# An antibody Fv against a phage terminase small subunit

A leucine at the end of a helix, surrounded in the starting model by residues of both antibody chains, marks this site on the P27 family phage terminase small subunit from Shewanella. All structures and changes in binding described here come from a prediction model, and none is measured in the laboratory.

Target sequence: MKKLKWLPKPSEAFYKQVSKIIENTYSDTDDIDNVLMSMLAIELNEYVQAINELELNGSTITVKGANGYEVTKQAPAVQTKQAAFKNIIELLTKTGLLKDPLFRDGVRSENAFSDFLSKESEDI

Starting Fv: VH: QVQLVQSGPEVKKPGTSMKISCKASGFTLLFHNTQWVRQARGQRLEWIGWITGFSGSTNYAQKFQERVTITRDMSTSTAYMELSSLRSEDTAVYYCAASTVYRNIMVYWGQGTLVTVSS VL: DIQMTQSPSSLSASVGDRVTITCRASQSIGSYLNWYQQKPGRAPKLLIYAASNLASGVPSRFSGSGSGTDFTLTISSLQPEDFATYYCQQSYSTPLTFGQGTKLEIK

Structure prediction before any mutation:
Amino acid sequence: MKKLKWLPKPSEAFYKQVSKIIENTYSDTDDIDNVLMSMLAIELNEYVQAINELELNGSTITVKGANGYEVTKQAPAVQTKQAAFKNIIELLTKTGLLKDPLFRDGVRSENAFSDFLSKESEDI
Amino acid sequence: QVQLVQSGPEVKKPGTSMKISCKASGFTLLFHNTQWVRQARGQRLEWIGWITGFSGSTNYAQKFQERVTITRDMSTSTAYMELSSLRSEDTAVYYCAASTVYRNIMVYWGQGTLVTVSS
Amino acid sequence: DIQMTQSPSSLSASVGDRVTITCRASQSIGSYLNWYQQKPGRAPKLLIYAASNLASGVPSRFSGSGSGTDFTLTISSLQPEDFATYYCQQSYSTPLTFGQGTKLEIK
Repeated sequence: MKKLKWLPKPSEAFYKQVSKIIENTYSDTDDIDNVLMSMLAIELNEYVQAINELELNGSTITVKGANGYEVTKQAPAVQTKQAAFKNIIELLTKTGLLKDPLFRDGVRSENAFSDFLSKESEDI
Repeated sequence: QVQLVQSGPEVKKPGTSMKISCKASGFTLLFHNTQWVRQARGQRLEWIGWITGFSGSTNYAQKFQERVTITRDMSTSTAYMELSSLRSEDTAVYYCAASTVYRNIMVYWGQGTLVTVSS
Repeated sequence: DIQMTQSPSSLSASVGDRVTITCRASQSIGSYLNWYQQKPGRAPKLLIYAASNLASGVPSRFSGSGSGTDFTLTISSLQPEDFATYYCQQSYSTPLTFGQGTKLEIK
């Protein structure tokens, strides 16, 4: 597969990896698979940027309320991370790239997600 | 907790190689660039190079280009830096750092590895 | 390569003082400037990123300002634990480069 022209540059490294994974999984990948891998790459990039933002700023922010006092609320990146994760899982499920459910022993695990992303390509 | 753990100190003879490991604990290097930086006694921090977590692409400072190899193992969340043809001027504390992918902001630092190169 | 020059190279100050450290880049780096604190025998710690953003867990007495070529780190009320060397670092282009450091000694 070749990356689509509209793919954002920060997503290109993710696209390269997930394209290799789907091509190693299926022998008959098509244009729809290419769009889905492009969308997956975009969501992976959003997830990583949210992770890095939370590392820099923490999970809460302080803003001034209408009365001039400080108010603590959830950092926007928390919702971005959660939404991106949900979309990634949906895409992996719908494309059949998830060999086992992320549910193991009734517990959802980000370790299974990291393990998927670290999967090596099969040698030719 | 979140930390980078580096391999222990090394004493090396000139002309040999050294290889330092940098293992992420409590997080994964897959979502970071891993930076390598050294500091000789009383000197400023000197950037050696990086490796991207996801794609494994490297970038080396020209000074080290011919002698350095940076690698990573995604399955163990560990990065490695190897420096060959060691000289006494290579005596320094070597740090790894996990940085943001965008703008390379070094958010986590390893404890450092002292490498001493002497006859 | 982008050279980073800090001023002063060292200073002594008393607890409660306001301290200002400057960093100058040899060319414009926009806001791609980070500040690190390093205590003796320890790894550097991120203080300020993107010129003016306080990193998580860093006390509010630290602040950063500047853009382009001239940058400032300020400690508004010096504390005993602020004894350290401070480094600026540009992330605008490779090779990534650090200033020579500013050693801050507490009287």

Residues are numbered sequentially along each chain, not by an antibody scheme, and binder residues are labelled heavy or light. Each mutant is built on and compared with the incumbent, the best design so far.

## The heavy-chain loops and the surroundings of target Leu56

Mutant 1 combines heavy p.Phe31Asn, p.Phe54Trp and p.Val101Gln, and predicted binding is sharply reduced. In the incumbent, heavy Phe31 rests against target Tyr47 and Val48, and heavy Phe54 against target Ala13, Phe14, Gln17 and Leu117. The backbones of heavy Phe31 and Val101 hydrogen-bond to target Asn52. The mutant cannot be placed reliably, so lost nonpolar contact at heavy 31 and crowding at heavy 54 are only possible causes.

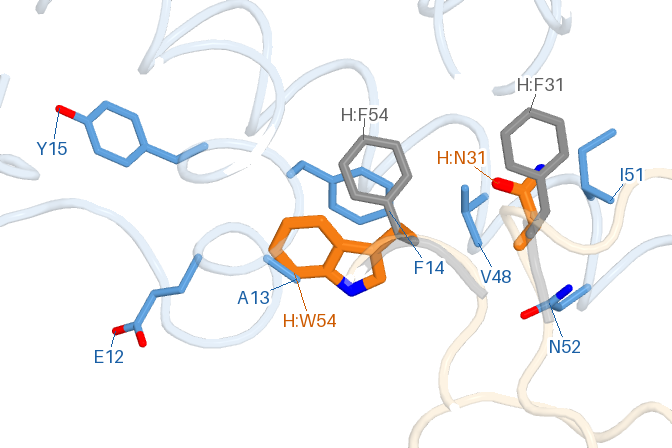
Heavy p.Phe31Asn and p.Phe54Trp are overlaid on the incumbent's pose near target Phe14, Val48 and Asn52, with old side chains gray, new ones orange and target residues blue. These views use one predicted model apiece and draw its polar contacts as dashes; the text counts only contacts that most of the models share.

Mutant 2, with heavy p.Ser55Lys, heavy p.Ile105Asn and light p.Tyr49Arg, ranks far lower. Beforehand, heavy Ile105 and light Tyr49 flank target Leu56, the tyrosine hydrogen-bonds to target Asn57, and heavy Ser55 grazes target Ala13. No dependable pose emerges afterwards. Polar and charged side chains plausibly make poor neighbours for the leucine, but no swap is isolated.

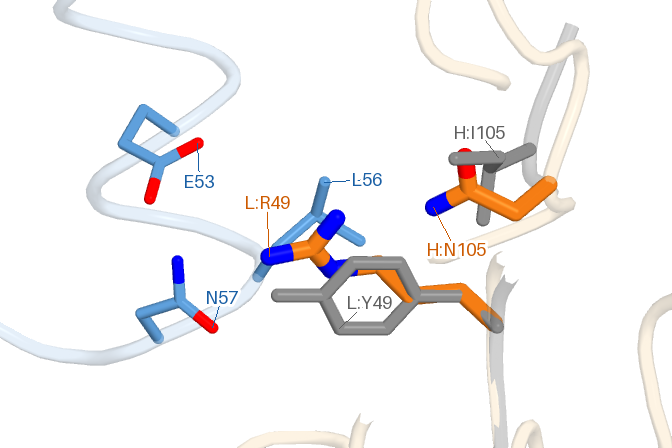
Light p.Tyr49Arg and heavy p.Ile105Asn are overlaid on the incumbent's pose beside target Glu53, Leu56 and Asn57.

With heavy p.Phe54Leu, heavy p.Ile105Leu and light p.Ser56Asp in mutant 3, predicted affinity falls steeply. The swaps remove the ring beside target Phe14, reshape a side chain against target Leu56, and put a charge where the light-chain backbone hydrogen-bonds to that leucine's backbone. The resulting complex is too uncertain to show which matters.

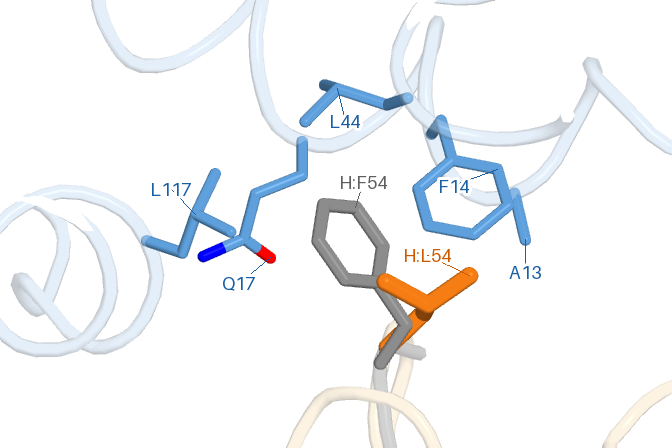
Heavy p.Phe54Leu is superimposed on the incumbent's pose among target Ala13, Phe14, Gln17 and Leu117.

Mutant 4 carries heavy p.Phe54Ile, heavy p.Ile105Val and light p.Ser91Thr, and predicted binding is essentially unchanged. Heavy Ile54 keeps target Phe14 and Gln17 but gives up Ala13 and Leu117. Heavy Val105 still meets target Leu56, light 91 has no stable contact either way, and heavy Leu30 gains target Ser114. Smaller branched side chains appear tolerable in this combination, but the incumbent stays.

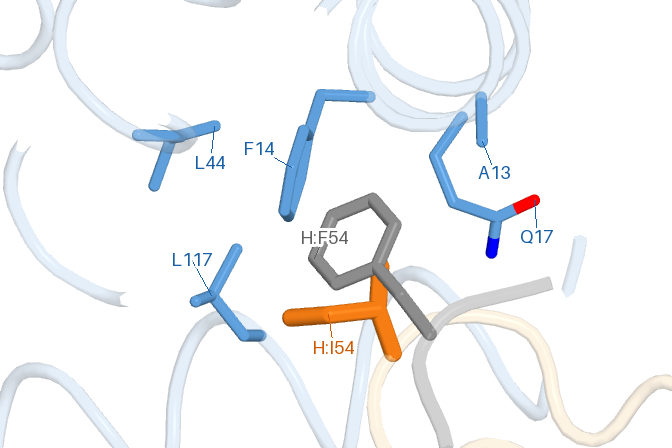
Heavy p.Phe54Ile is shown with target Ala13, Phe14, Gln17 and Leu117.

Heavy p.Phe31Tyr, p.Phe54Ile and p.Ser57Glu leave mutant 5 ranking about level with the incumbent. Heavy Tyr31 retains target Val48 and the backbone bond to Asn52, trading Tyr47 for Ile51. Heavy Ile54 again reaches only target Phe14 and Gln17, while heavy Glu57 forms a salt bridge with target Lys16 where serine had no lasting partner. Gains and losses may cancel, and the swaps are not kept.

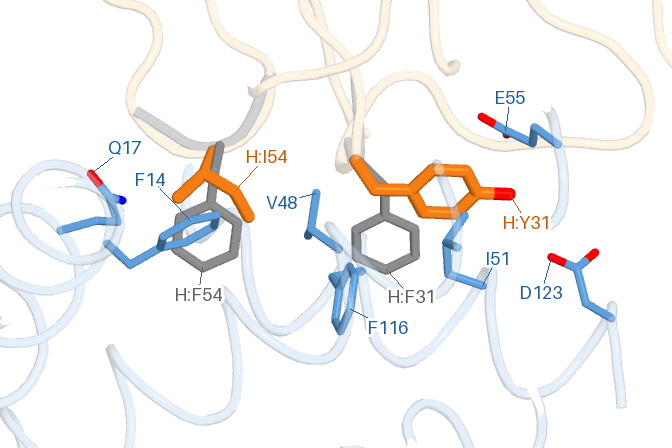
Heavy p.Phe31Tyr and p.Phe54Ile appear near target Phe14, Gln17, Val48 and Ile51, with the incumbent overlaid on the new pose.

## Heavy CDR3 along the target helix

Mutant 6, heavy p.Tyr108Leu alone, is far less likely to bind, by the model. Heavy Tyr108 lies against target Glu55, and with leucine there the Fv has no trustworthy placement. The broad ring probably covers the glutamate or supports its own loop in a way that leucine cannot.

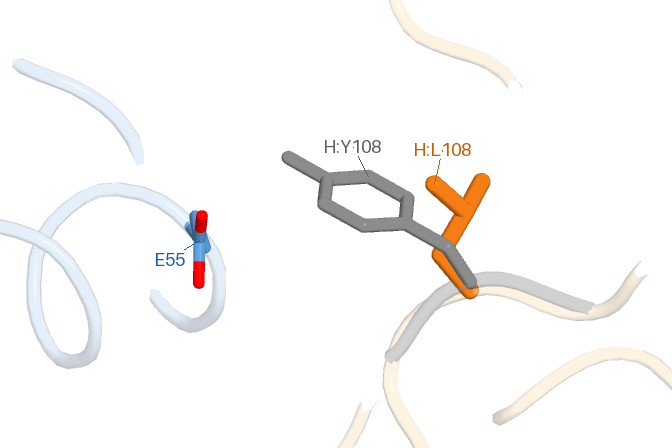
Heavy p.Tyr108Leu is overlaid on the incumbent's pose next to target Glu55.

Mutant 7 introduces heavy p.Tyr102His, and predicted binding is improved. The tyrosine makes no persistent contact, whereas histidine settles against target Pro10 and Gln49 and hydrogen-bonds to target Asn45. Heavy Ser55 also gains contact with target Gln17. The smaller ring, whose nitrogens can donate or accept hydrogen bonds, seems to suit this amide-lined spot. This mutant becomes the incumbent.

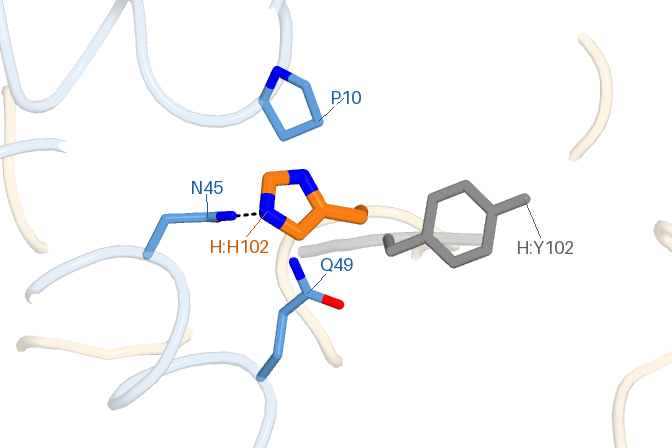
Heavy p.Tyr102His is shown with target Pro10, Asn45 and Gln49.

## Heavy CDR1, heavy CDR2 and the rim

Mutant 8, with heavy p.Leu30Thr, p.Phe31Tyr and p.Phe54Ile, is far inferior by the score. In the incumbent, heavy Leu30 touches target Phe116, heavy Phe31 target Tyr47 and Val48, and heavy Phe54 target Phe14 and Gln17. The mutant's contacts cannot be assigned with confidence. Its swaps at heavy 31 and 54 are tolerated in mutant 5, which casts suspicion on the shorter, more polar Thr30, although the backgrounds differ.

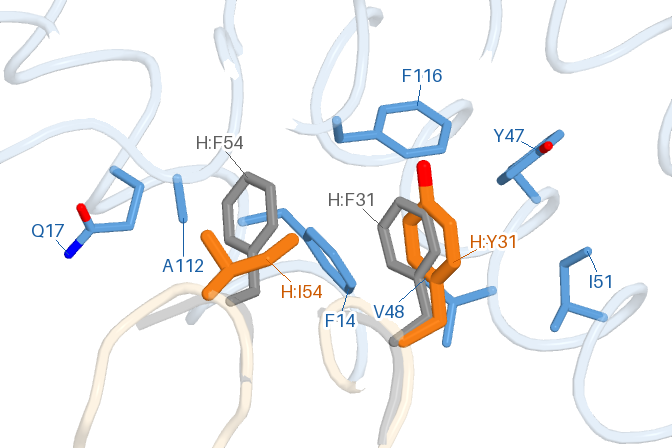
Heavy p.Phe31Tyr and p.Phe54Ile are superimposed on the incumbent's pose near target Phe14, Tyr47, Val48 and Phe116.

In mutant 9, heavy p.Ser55Asp and p.Ser57Glu join light p.Ala55Lys, and predicted affinity rises. Heavy Asp55 adds target Ala13 to the serine's contact with Gln17, and heavy Glu57 again pairs with target Lys16. Light Lys55 only skims target Glu55 and Leu56, much as alanine skimmed Leu56. Elsewhere, heavy Arg103 gains a salt bridge to target Glu53. Better charge pairing is a reasonable explanation, though the credit cannot be divided. All three swaps pass into the new incumbent.

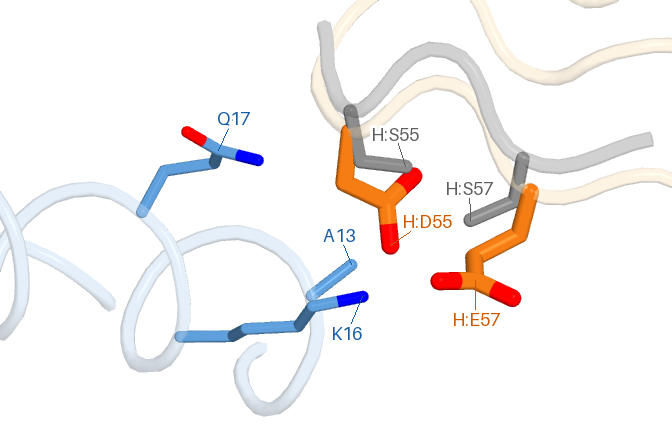
Heavy p.Ser55Asp and p.Ser57Glu are shown with target Ala13, Lys16 and Gln17.

## Heavy CDR3 and the aromatic contacts

Heavy p.Val107Ile, mutant 10, leaves predicted affinity about where it was. Isoleucine presses against target Glu55 and Leu56, which valine hardly reaches, but the bridge from heavy Arg103 to target Glu53 disappears. One effect may offset the other, and valine is retained.

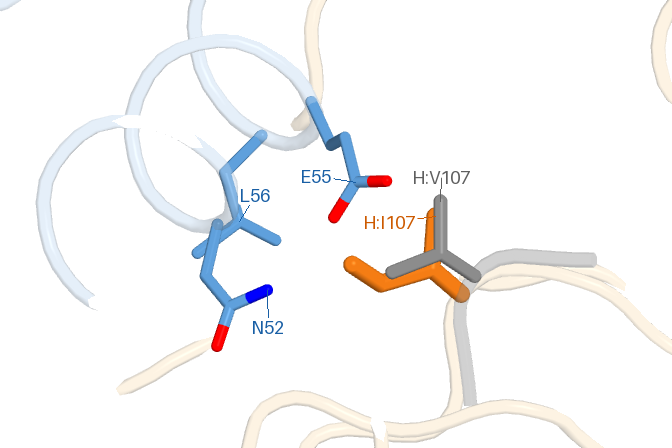
Heavy p.Val107Ile is shown beside target Asn52, Glu55 and Leu56.

Mutant 11 restores starting residues through heavy p.Asp55Ser, heavy p.His102Tyr and light p.Lys55Ala, and ranks lower. Heavy 102 loses target Pro10, Gln49 and Asn45, heavy 55 now only brushes target Ala13 and Gln17, and light 55 remains marginal. Heavy Arg103 also parts from target Glu53. The result agrees with the earlier gains and shows that heavy Glu57, the only swap left, does not reproduce them alone.

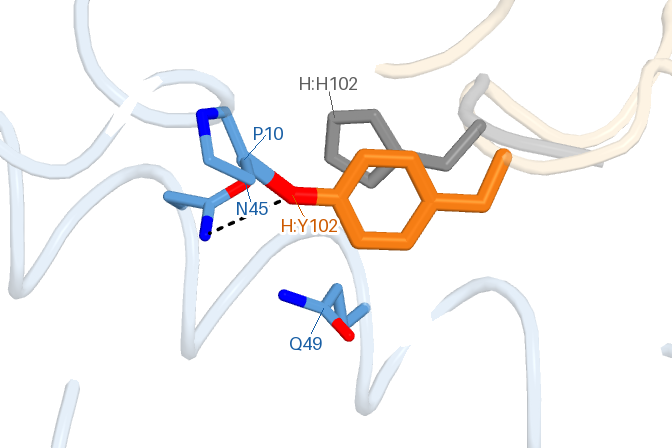
Heavy p.His102Tyr is shown with target Pro10, Asn45 and Gln49.

Mutant 12 combines heavy p.Phe31Tyr, heavy p.Phe54Leu and light p.Tyr49Trp, and is less likely to bind, by the model. Heavy Tyr31 keeps the phenylalanine's contacts and adds a hydrogen bond to target Glu120. Heavy Leu54 exchanges target Gln17 for Ala13, and light Trp49 stays on target Leu56 but lacks the bond to Asn57. Heavy Asp55 loses its packing and heavy Glu57 its salt bridge. These losses apparently outweigh the new bond.

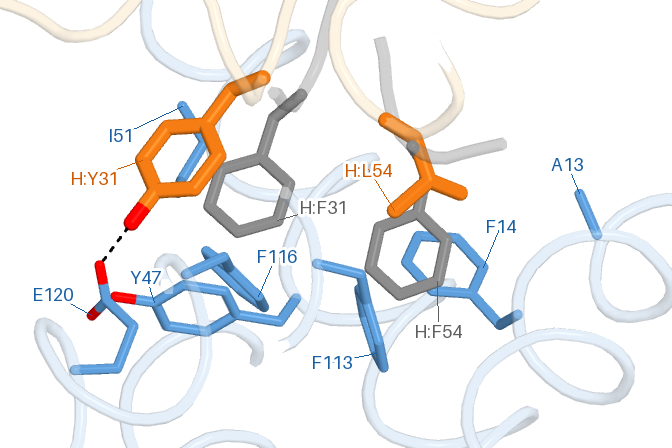
Heavy p.Phe31Tyr and p.Phe54Leu are shown among target Phe14, Tyr47, Phe113, Phe116 and Glu120.

With heavy p.Met106Phe, mutant 13 is comparable to the incumbent by the score. Neither side chain engages the target consistently, which probably explains the indifference. Methionine stays.

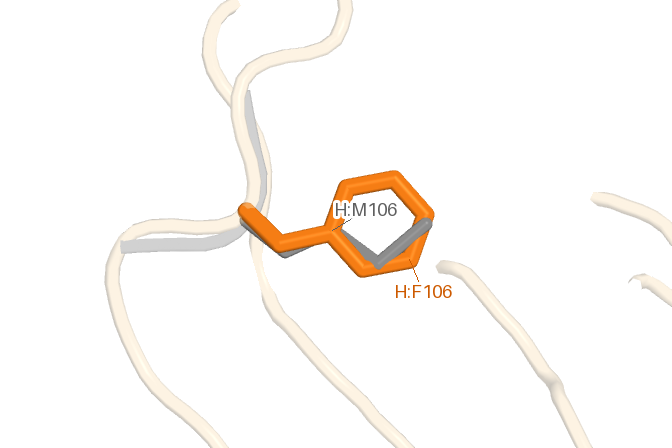
Heavy p.Met106Phe is shown with no target residue near enough to draw.

Mutant 14 carries heavy p.Phe54Leu alone, and predicted binding is reduced. Leucine keeps target Phe14 and Gln17 and gains Ala13, but loses Phe113, while neighbouring heavy Asp55 disengages from target Ala13 and Gln17. The ring may both fit between the target phenylalanines and help position its loop better than leucine does. This swap could therefore contribute to the declines in mutants 3 and 12.

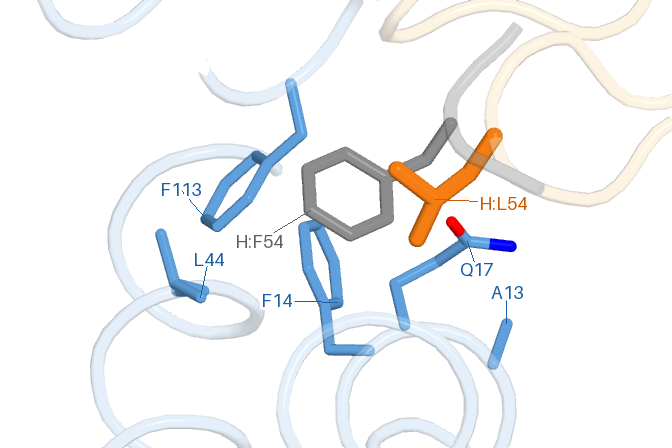
Heavy p.Phe54Leu is shown with target Ala13, Phe14, Gln17 and Phe113.

## The whole interface

The best design is mutant 9, carrying heavy p.Ser55Asp, p.Ser57Glu and p.Tyr102His with light p.Ala55Lys. It ranks far higher than the starting Fv, and its interface is predicted with moderate confidence.

Final Fv: VH: QVQLVQSGPEVKKPGTSMKISCKASGFTLLFHNTQWVRQARGQRLEWIGWITGFDGETNYAQKFQERVTITRDMSTSTAYMELSSLRSEDTAVYYCAASTVHRNIMVYWGQGTLVTVSS VL: DIQMTQSPSSLSASVGDRVTITCRASQSIGSYLNWYQQKPGRAPKLLIYAASNLKSGVPSRFSGSGSGTDFTLTISSLQPEDFATYYCQQSYSTPLTFGQGTKLEIK

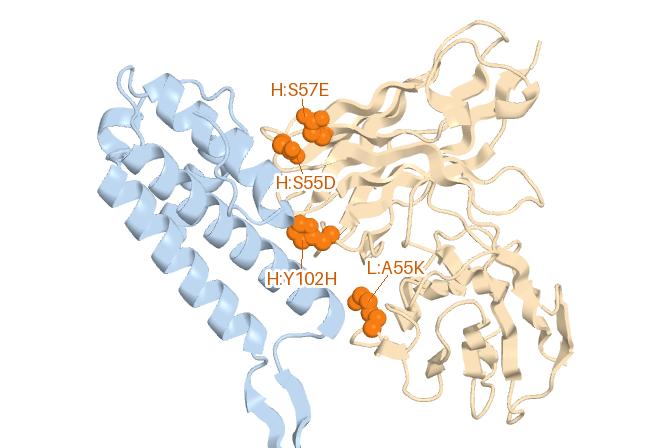
The final complex is shown with the target pale blue, the binder pale orange and side chains that differ from the start as orange spheres.

The predictions favor a nonpolar, largely aromatic core. Heavy Phe31 covers target Tyr47, Val48, Ile51 and Phe116, with heavy Leu30 alongside. Heavy Phe54 meets target Phe14 and Phe113, and heavy Tyr108 lies on target Glu55, which heavy His32 hydrogen-bonds. Target Leu56 is served by a branched aliphatic residue at heavy 105 and by light Tyr49, while backbone hydrogen bonds hold target Asn52.

Around that core, they favor matched polar partners: histidine at heavy 102 for target Asn45 and, as a group with light Lys55, acidic residues at heavy 55 and 57 near target Gln17 and Lys16. They disfavor leucine at heavy 54 and especially at heavy 108. On the weaker evidence of combined swaps, they also argue against small polar residues at heavy 30, 31 and 105, and against new charges at light 49 and 56.